Student: A histidine with a phenylalanine two places away on either side marks this site. What protein is it in?

Tutor: Bacterial bL21, a protein of the large ribosomal subunit. Every structure and binding effect we discuss is computed rather than measured.

Student: Here is the target: MYAIIEESGGQRIVEQGEDILVDLLEQGQAQKGAKLTFDKVLVVGETGGSAKIGAPYVGGASVTAEVVEPVVMGDKVFIHKFRSKKGYNRKTGHRQRFTHVKITGIHG

And the starting nanobody: EVQLVESGGGLVQPGGSLRLSCAASGFSFSLAALSWVRQAPGKGLEWVATILILINLITYVDSVKGRFTISRDNAKKSLYLQMNSLRAEDTAVYYCARVNFRIKPDGDSGLIIHRGQGTLVTVSS

A model of the two together, with the target as the first chain:
């Protein structure tokens, strides 16, 4: 089972039990074991099966997660360059702080 | 456990070709977003190409368009990078990476969550 969620102004594919990095929660002050819910769910589906597709969100669907580490360093790379802004075009990757969470459930 | 093992690097003359391979395990390959990223000596990580396997969405950095081809074999859980018309500036350690792919209005990005140890590509006379 997978979901496509909207979080932090972007969209991503997640599956149950997956470890993901999200934008820093509470400026790094979130606690291990803190629970999160992503309620902006665009798609809920089964690999090789059917999917529920929202308009834009699947009603009543949610994705739950739990903080594993409040602060980790991660490597972020830009894949589609949005701008012809000179400084942006020279900066293809950097290390940034994130919160490590584990997807605990996909409900919908 | 997640494993990504790159191979196929080597020494090649300018204008030459190499095919990189990445054997993947420990995650749902068909749901993954996978990238090739590279690091030239003394430089930061540079994104090269990405595939979102579920929807077969493929993108390249402009400097490799028309020269490099990303592909995969879902049955073998393998990712490939065919590199043609190689140039000295392509010299780097190439990494296969599993990314958290994020689509945004101001530009897409990948957060590297797993990568291999890399394979060295040297383009030199």
């Amino acid at each position: 089972m997978y979901a496509i969620i909207e979080e932090s102004g972007g969209q991503r594919i997640v599956e149950q039990g997956e470890d993901i990095l999200v934008d820093l929660l509470e400026q790094g002050q979130a606690q291990k074991g803190a629970k999160l819910t992503f309620d902006k769910v665009l798609v809920v589906g089964e690999t090789g099966g059917s999917a529920k597709i929202g308009a834009p969100y699947v009603g009543g669907a949610s994705v739950t997660a739990e903080v594993v580490e409040p602060v980790v360093m991660g490597d972020k790379v830009f894949i589609h360059k949005f701008r012809s802004k000179k400084g942006y075009n020279r900066k293809t990757g950097h290390r940034q702080r994130f919160t490590h969470v584990k997807i605990t459930g996909i409900h919908g | 456990e997640v494993q990504l093992v790159e191979s196929g690097g080597g020494l090649v003359q300018p204008g030459g070709s190499l095919r990189l391979s990445c054997a993947a395990s420990g995650f749902s390959f068909s749901l993954a977003a996978l990238s090739w990223v590279r690091q030239a000596p003394g430089k930061g990580l540079e994104w090269v190409a990405t595939i979102l396997i579920l929807i077969n969405l493929i993108t390249y950095v402009d400097s490799v368009k028309g020269r490099f081809t990303i592909s995969r074999d879902n049955a073998k859980k393998s990712l490939y990078l065919q590199m043609n018309s190689l140039r000295a500036e392509d010299t780097a350690v190439y990494y296969c990476a599993r990314v958290n792919f994020r689509i945004k209005p101001d530009g897409d990005s990948g957060l590297i969550i797993h990568r291999g140890q890399g394979t060295l590509v040297t383009v030199s006379s």

Mutations are always in the binder. Tell me whether P105G+S109Y affects binding. P105 grazes target G9 and F82, and S109 rests against target K76.

Tutor: It seems to: predicted binding weakens. No reliable pose emerges, so neither mutation can be singled out.

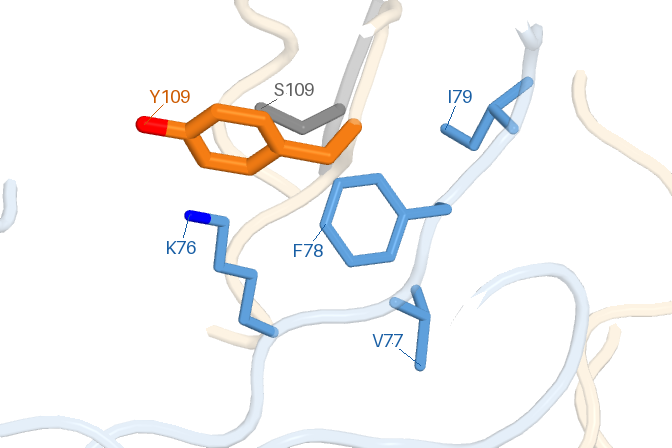
S109Y near target K76, V77, F78 and I79, with the old side chain gray, the new one orange and target residues blue. Dashes in these pictures mark polar contacts in a single prediction; some don't hold up in repeat predictions, and the text doesn't count them.

Student: D106 only brushes target F82. Would a D106V variant lose grip?

Tutor: Yes, its predicted grip loosens. There is no dependable pose to show why.

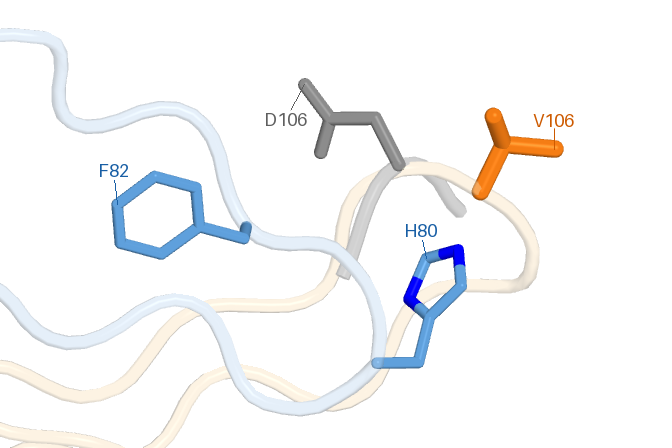
D106V beside target H80 and F82.

Student: How does N100D+R102L affect the bound state? N100 contacts target I20 and hydrogen-bonds to target L21's backbone. R102 forms salt bridges with target E7 and D23, near target R12.

Tutor: The modelled bound state is destabilised, and its geometry is uncertain. Removing a positive charge and adding a negative one probably suits those acidic neighbours poorly.

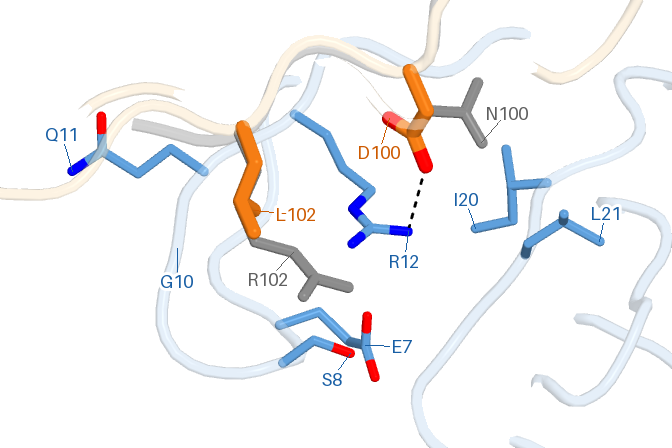
N100D+R102L among target E7, R12, I20 and L21.

Student: Characterise D106F+G107L+I112T. D106 and G107 skim target F82, G107 also skims target H80, and I112 pairs backbones with target D75.

Tutor: Impaired binding is predicted. With three mutations and no trustworthy pose, the cause stays open.

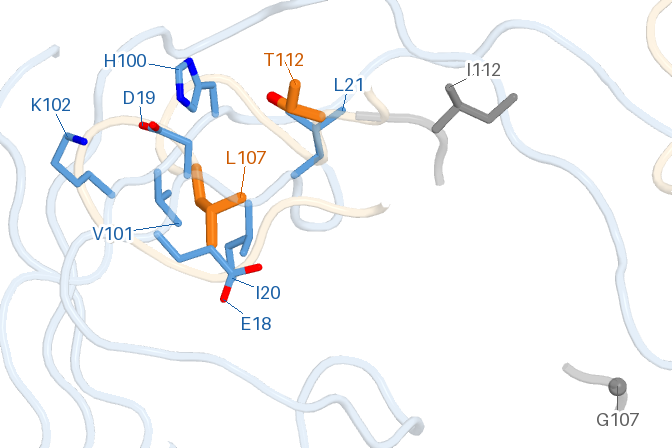
G107L+I112T laid onto the earlier design's pose, with target E18, D19, I20 and L21.

Student: Tell me whether S28T+D108Y affects binding. S28 hydrogen-bonds to target E15. D108 lies against target H80 and makes backbone hydrogen bonds with it and target I79.

Tutor: It seems to: predicted binding improves, making this the incumbent, the design that further steps build on. Those bonds persist, and Y108 spreads across target I79, H80 and F82. Binder L52 reaches target I13, and binder D106 pairs backbones with target F82. The ring plausibly covers this largely nonpolar patch better than aspartate, though T28 may contribute.

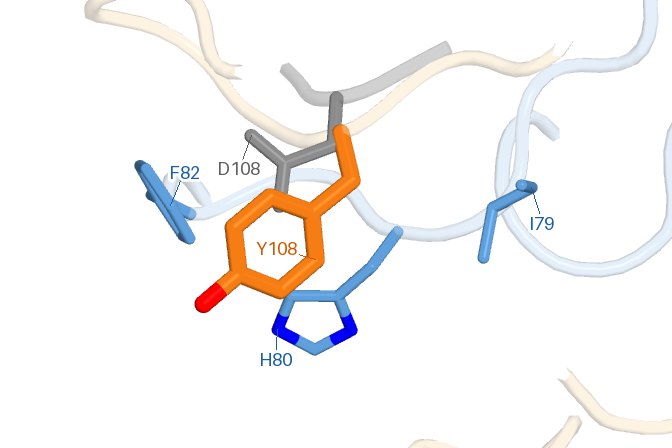
D108Y against target I79, H80 and F82.

Student: S109 now only skims target K76, V77 and I79. Would S109D lose grip?

Tutor: No, its predicted grip stays about the same, so the incumbent stands. D109 contacts target F78 and forms a salt bridge with target K76, but binder L111 loses target G74 and D75, perhaps cancelling the gain.

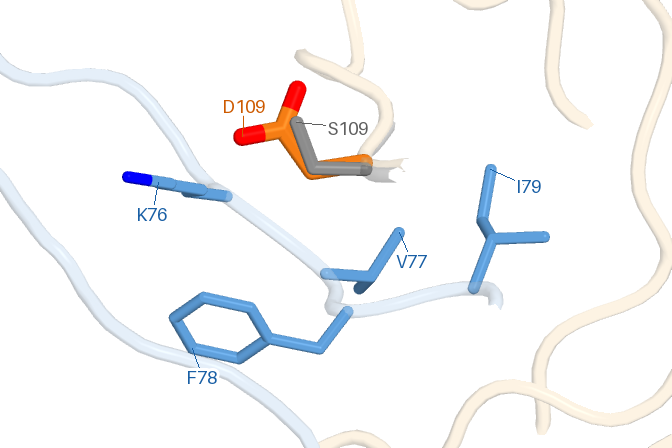
S109D beside target K76 and F78.

Student: How does G107A+S109N affect the bound state? G107 lightly touches target H80, K81 and F82, and S109 has those same faint contacts.

Tutor: It is predicted to be destabilised. N109 meets target K76, but target F82 loses its backbone bond to binder D106 and its packing with binder Y108. The loop may have shifted.

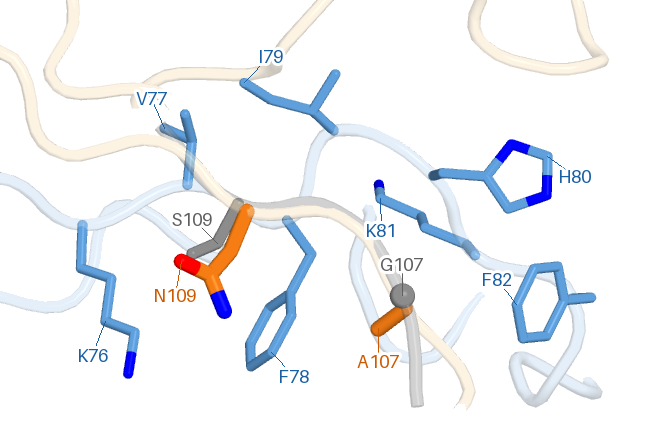
G107A+S109N along target K76, H80 and F82.

Student: Characterise I103L+D106I. I103 pairs backbones with target Q11. D106 does so with target F82 and forms a salt bridge with target K81.

Tutor: Impaired binding, by prediction. Both backbone bonds survive and L103 reaches target F82, but the salt bridge disappears, which may outweigh the added packing.

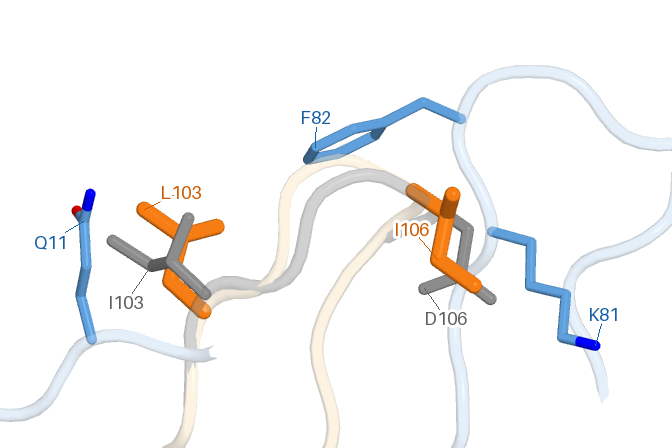
I103L+D106I near target Q11, K81 and F82.

Student: Tell me whether S109Y+L111I affects binding. S109 is still barely engaged, while L111 contacts target L21, G74, D75, K76 and F98.

Tutor: It seems to: computed binding improves, and both mutations carry forward. Y109 lies against target I79 and hydrogen-bonds to target K81, while I111 keeps the hydrophobic pair, target L21 and F98. Binder framework residues L45 and W47 find new contacts as several to target I79 vanish. Either mutation could drive this rearrangement.

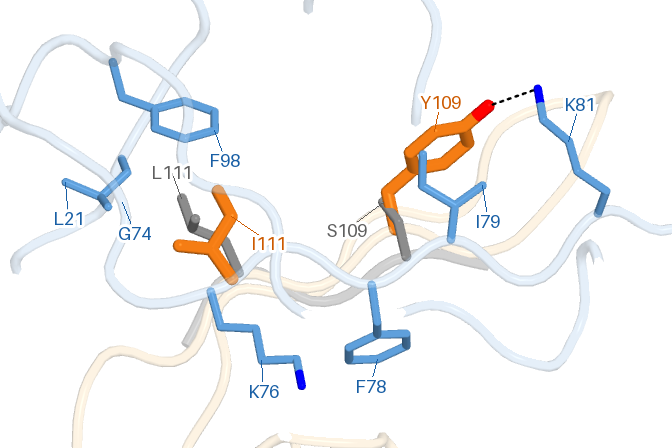
S109Y+L111I with target L21, I79, K81 and F98.

Student: Would Y108L+Y109D lose grip? Y108 covers target H80 and F82, and Y109 engages target I79 and K81.

Tutor: Yes, its modelled grip loosens. L108 trades target F82 for I79, and D109 turns to target F78 and a salt bridge with target K76. Lost aromatic packing may be the cost.

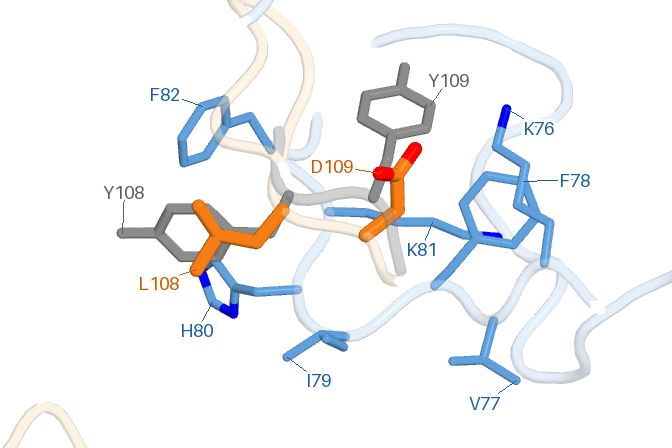
Y108L+Y109D along target K76, F78, I79, H80 and F82.

Student: How does P105G+Y108F affect the bound state? P105 brushes target G9 and F82, and Y108 rests on target H80 and F82.

Tutor: It is strongly destabilised in the prediction. F108 contacts target I79 and H80 but loses F82, and hydrogen bonds from binder T59, N100 and G110 disappear. Glycine may slacken a loop that proline stiffens, though the missing hydroxyl could also matter.

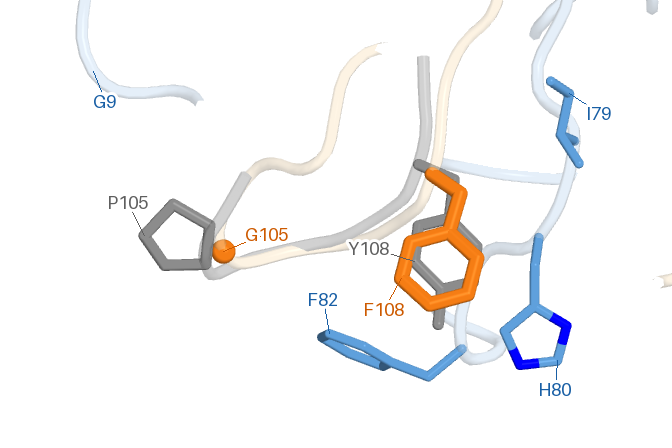
P105G+Y108F near target G9, I79, H80 and F82.

Student: Characterise L31E+G107W+Y109I. L31 contacts target Y2 and E15, G107 skims target H80 through F82, and Y109 engages target I79 and K81.

Tutor: Severely impaired binding is predicted, with no credible pose. Glutamate could be repelled by target E15, but its effect is not isolated.

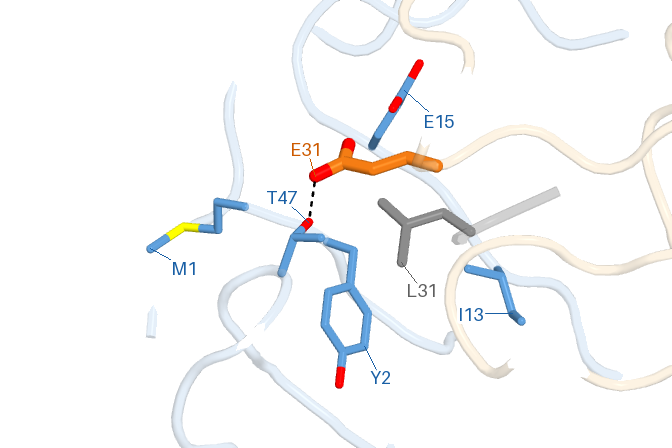
L31E beside target Y2, I13 and E15.

Student: Tell me whether I111P affects binding. I111 sits against target L21 and F98.

Tutor: It seems to: predicted binding weakens sharply, leaving no reliable pose. Proline probably sacrifices hydrophobic packing and distorts a stretch that pairs with the target's strand.

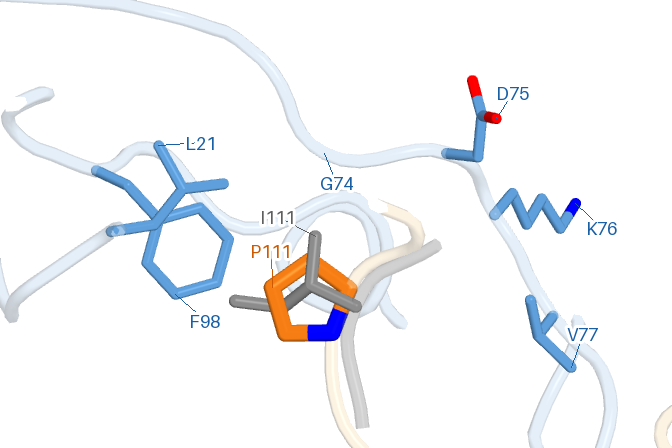
I111P among target L21, D75, K76 and F98.

Student: G110 pairs backbones with target F78. Would G110K lose grip?

Tutor: Yes, its expected grip loosens greatly. The pose is unresolved, but there may be no room for a long side chain where the backbones meet.

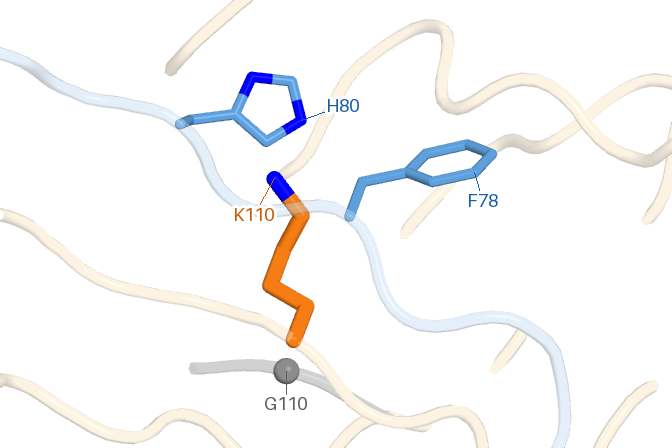
G110K near target F78 and H80.

Student: How does Y108L alone affect the bound state? Y108 contacts target H80 and F82, with a backbone bond to the former.

Tutor: The computed bound state is destabilised. Leucine keeps those contacts, although binder I112 loses target K76. A flat ring probably fits these target rings better than a branched chain does.

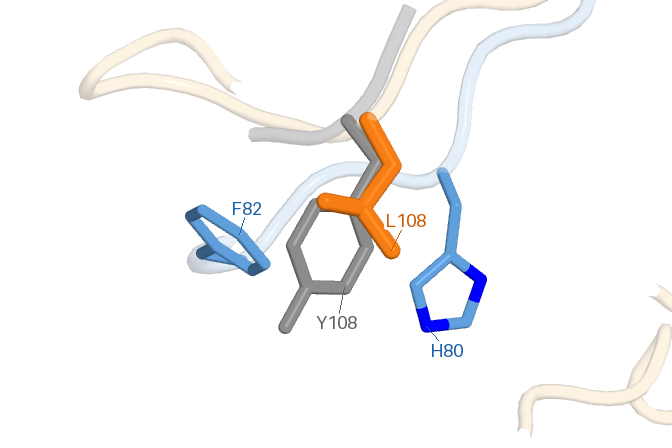
Y108L against target H80 and F82.

Student: Characterise L52V+I55L+G107Y. In CDR2, L52 grazes target I13 and I55 has no steady partner. In CDR3, G107 skims target H80 through F82.

Tutor: Improved binding is predicted, giving a new incumbent. V52 stays marginal, L55 meets target I13, and Y107 lies against target F78 and H80. Binder W47, T50 and F101 regain target I79. Broader hydrophobic coverage is a likely reason, though no single mutation can take the credit.

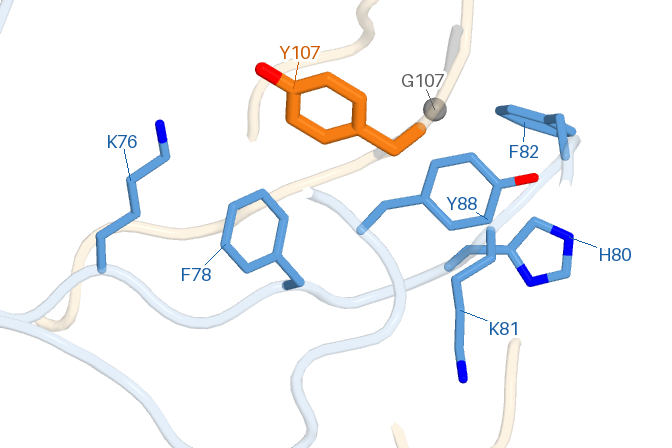
G107Y beside target F78, H80 and F82.

Student: Tell me whether Y109D affects binding. Y109 now rests against target K76 and F78.

Tutor: It seems to: predicted binding improves, and the mutation is kept. D109 retains both contacts and adds a salt bridge with target K76, while binder T59 regains its hydrogen bond to target H80. Charge pairing probably helps, but context matters: aspartate merely matches serine in the earlier background.

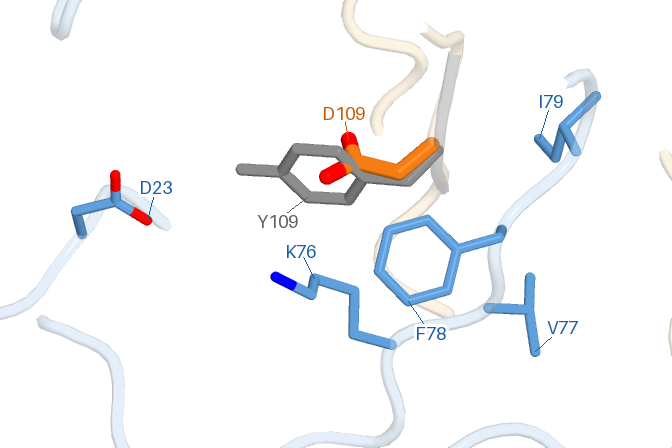
Y109D beside target K76 and F78.

Student: Would Y108L lose grip in this incumbent? Y108 spans target I79, H80 and F82.

Tutor: Yes, its predicted grip loosens. Leucine keeps the same partners, but binder T59 loses target H80. Tyrosine may help hold that neighbourhood together.

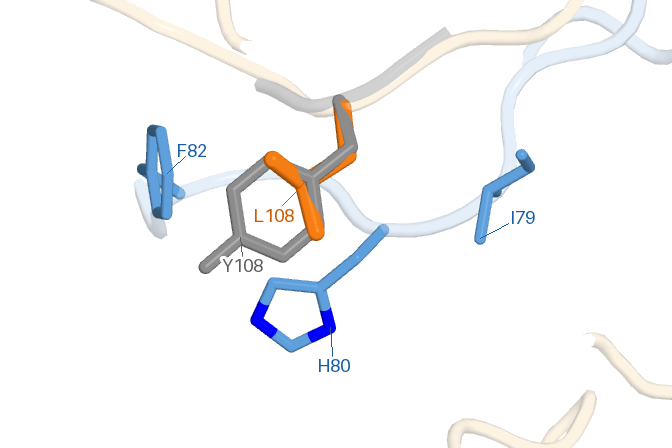
Y108L with target I79, H80 and F82.

Student: How does T28H+K104T affect the bound state? T28 hydrogen-bonds to target E15, and K104 to target S8's backbone.

Tutor: It is predicted to be greatly destabilised. H28 still bonds to target E15, but T104 loses target S8, and binder N100 and R102 lose contacts with target R12. The lysine may anchor this part of CDR3, although histidine could share the blame.

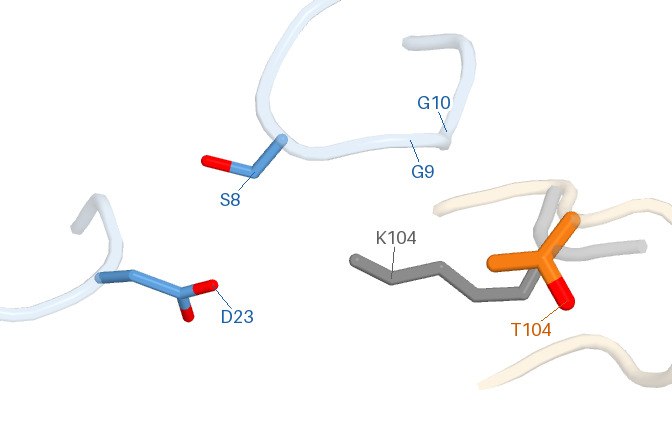
K104T near target S8, G9, G10 and D23.

Student: Which design ranks highest overall?

Tutor: The one carrying S28T+L52V+I55L+G107Y+D108Y+S109D+L111I. It has a confidently modelled interface and is predicted to bind far better than the start.

Its sequence is: EVQLVESGGGLVQPGGSLRLSCAASGFTFSLAALSWVRQAPGKGLEWVATIVILLNLITYVDSVKGRFTISRDNAKKSLYLQMNSLRAEDTAVYYCARVNFRIKPDYYDGIIIHRGQGTLVTVSS

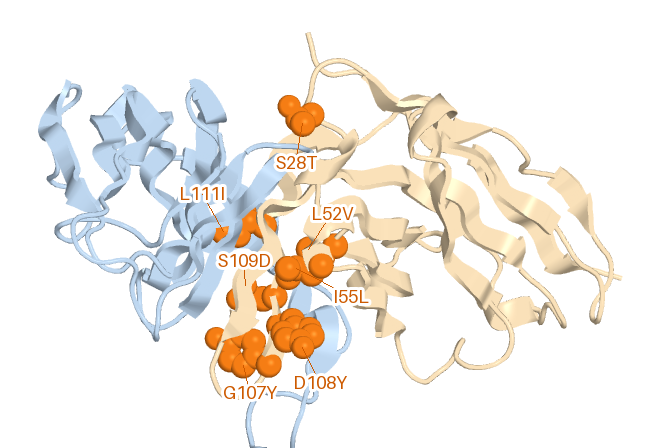
The whole final complex, with the target pale blue, the binder pale orange and side chains that differ from the start as orange spheres.

Student: So what does this target want from a binder?

Tutor: The predictions favour a CDR3 that runs along target D75 to F82, pairing backbones through binder positions 106, 108, 110 and 112. They prefer tyrosine to leucine at 108, over target I79, H80 and F82. In the best background, aspartate suits 109, opposite target K76. Glycine fits 110, and an aliphatic side chain at 111 meets target L21 and F98.

Around that core, the favoured design puts binder Y107 on target F78, and leucines at 31, 54 and 55 over target Y2 and I13, though Y107 and L55 are supported only as part of a group. Its polar anchors are binder T28 to target E15, R98 to target E18, N100 to target L21, R102 to target D23 and K104 to target S8.

Single mutations argue against valine at binder 106, leucine at 108, and especially lysine at 110 or proline at 111. Combined mutations suggest, less firmly, avoiding an acid at binder 31 and leaving binder N100, R102, K104 and P105 in place.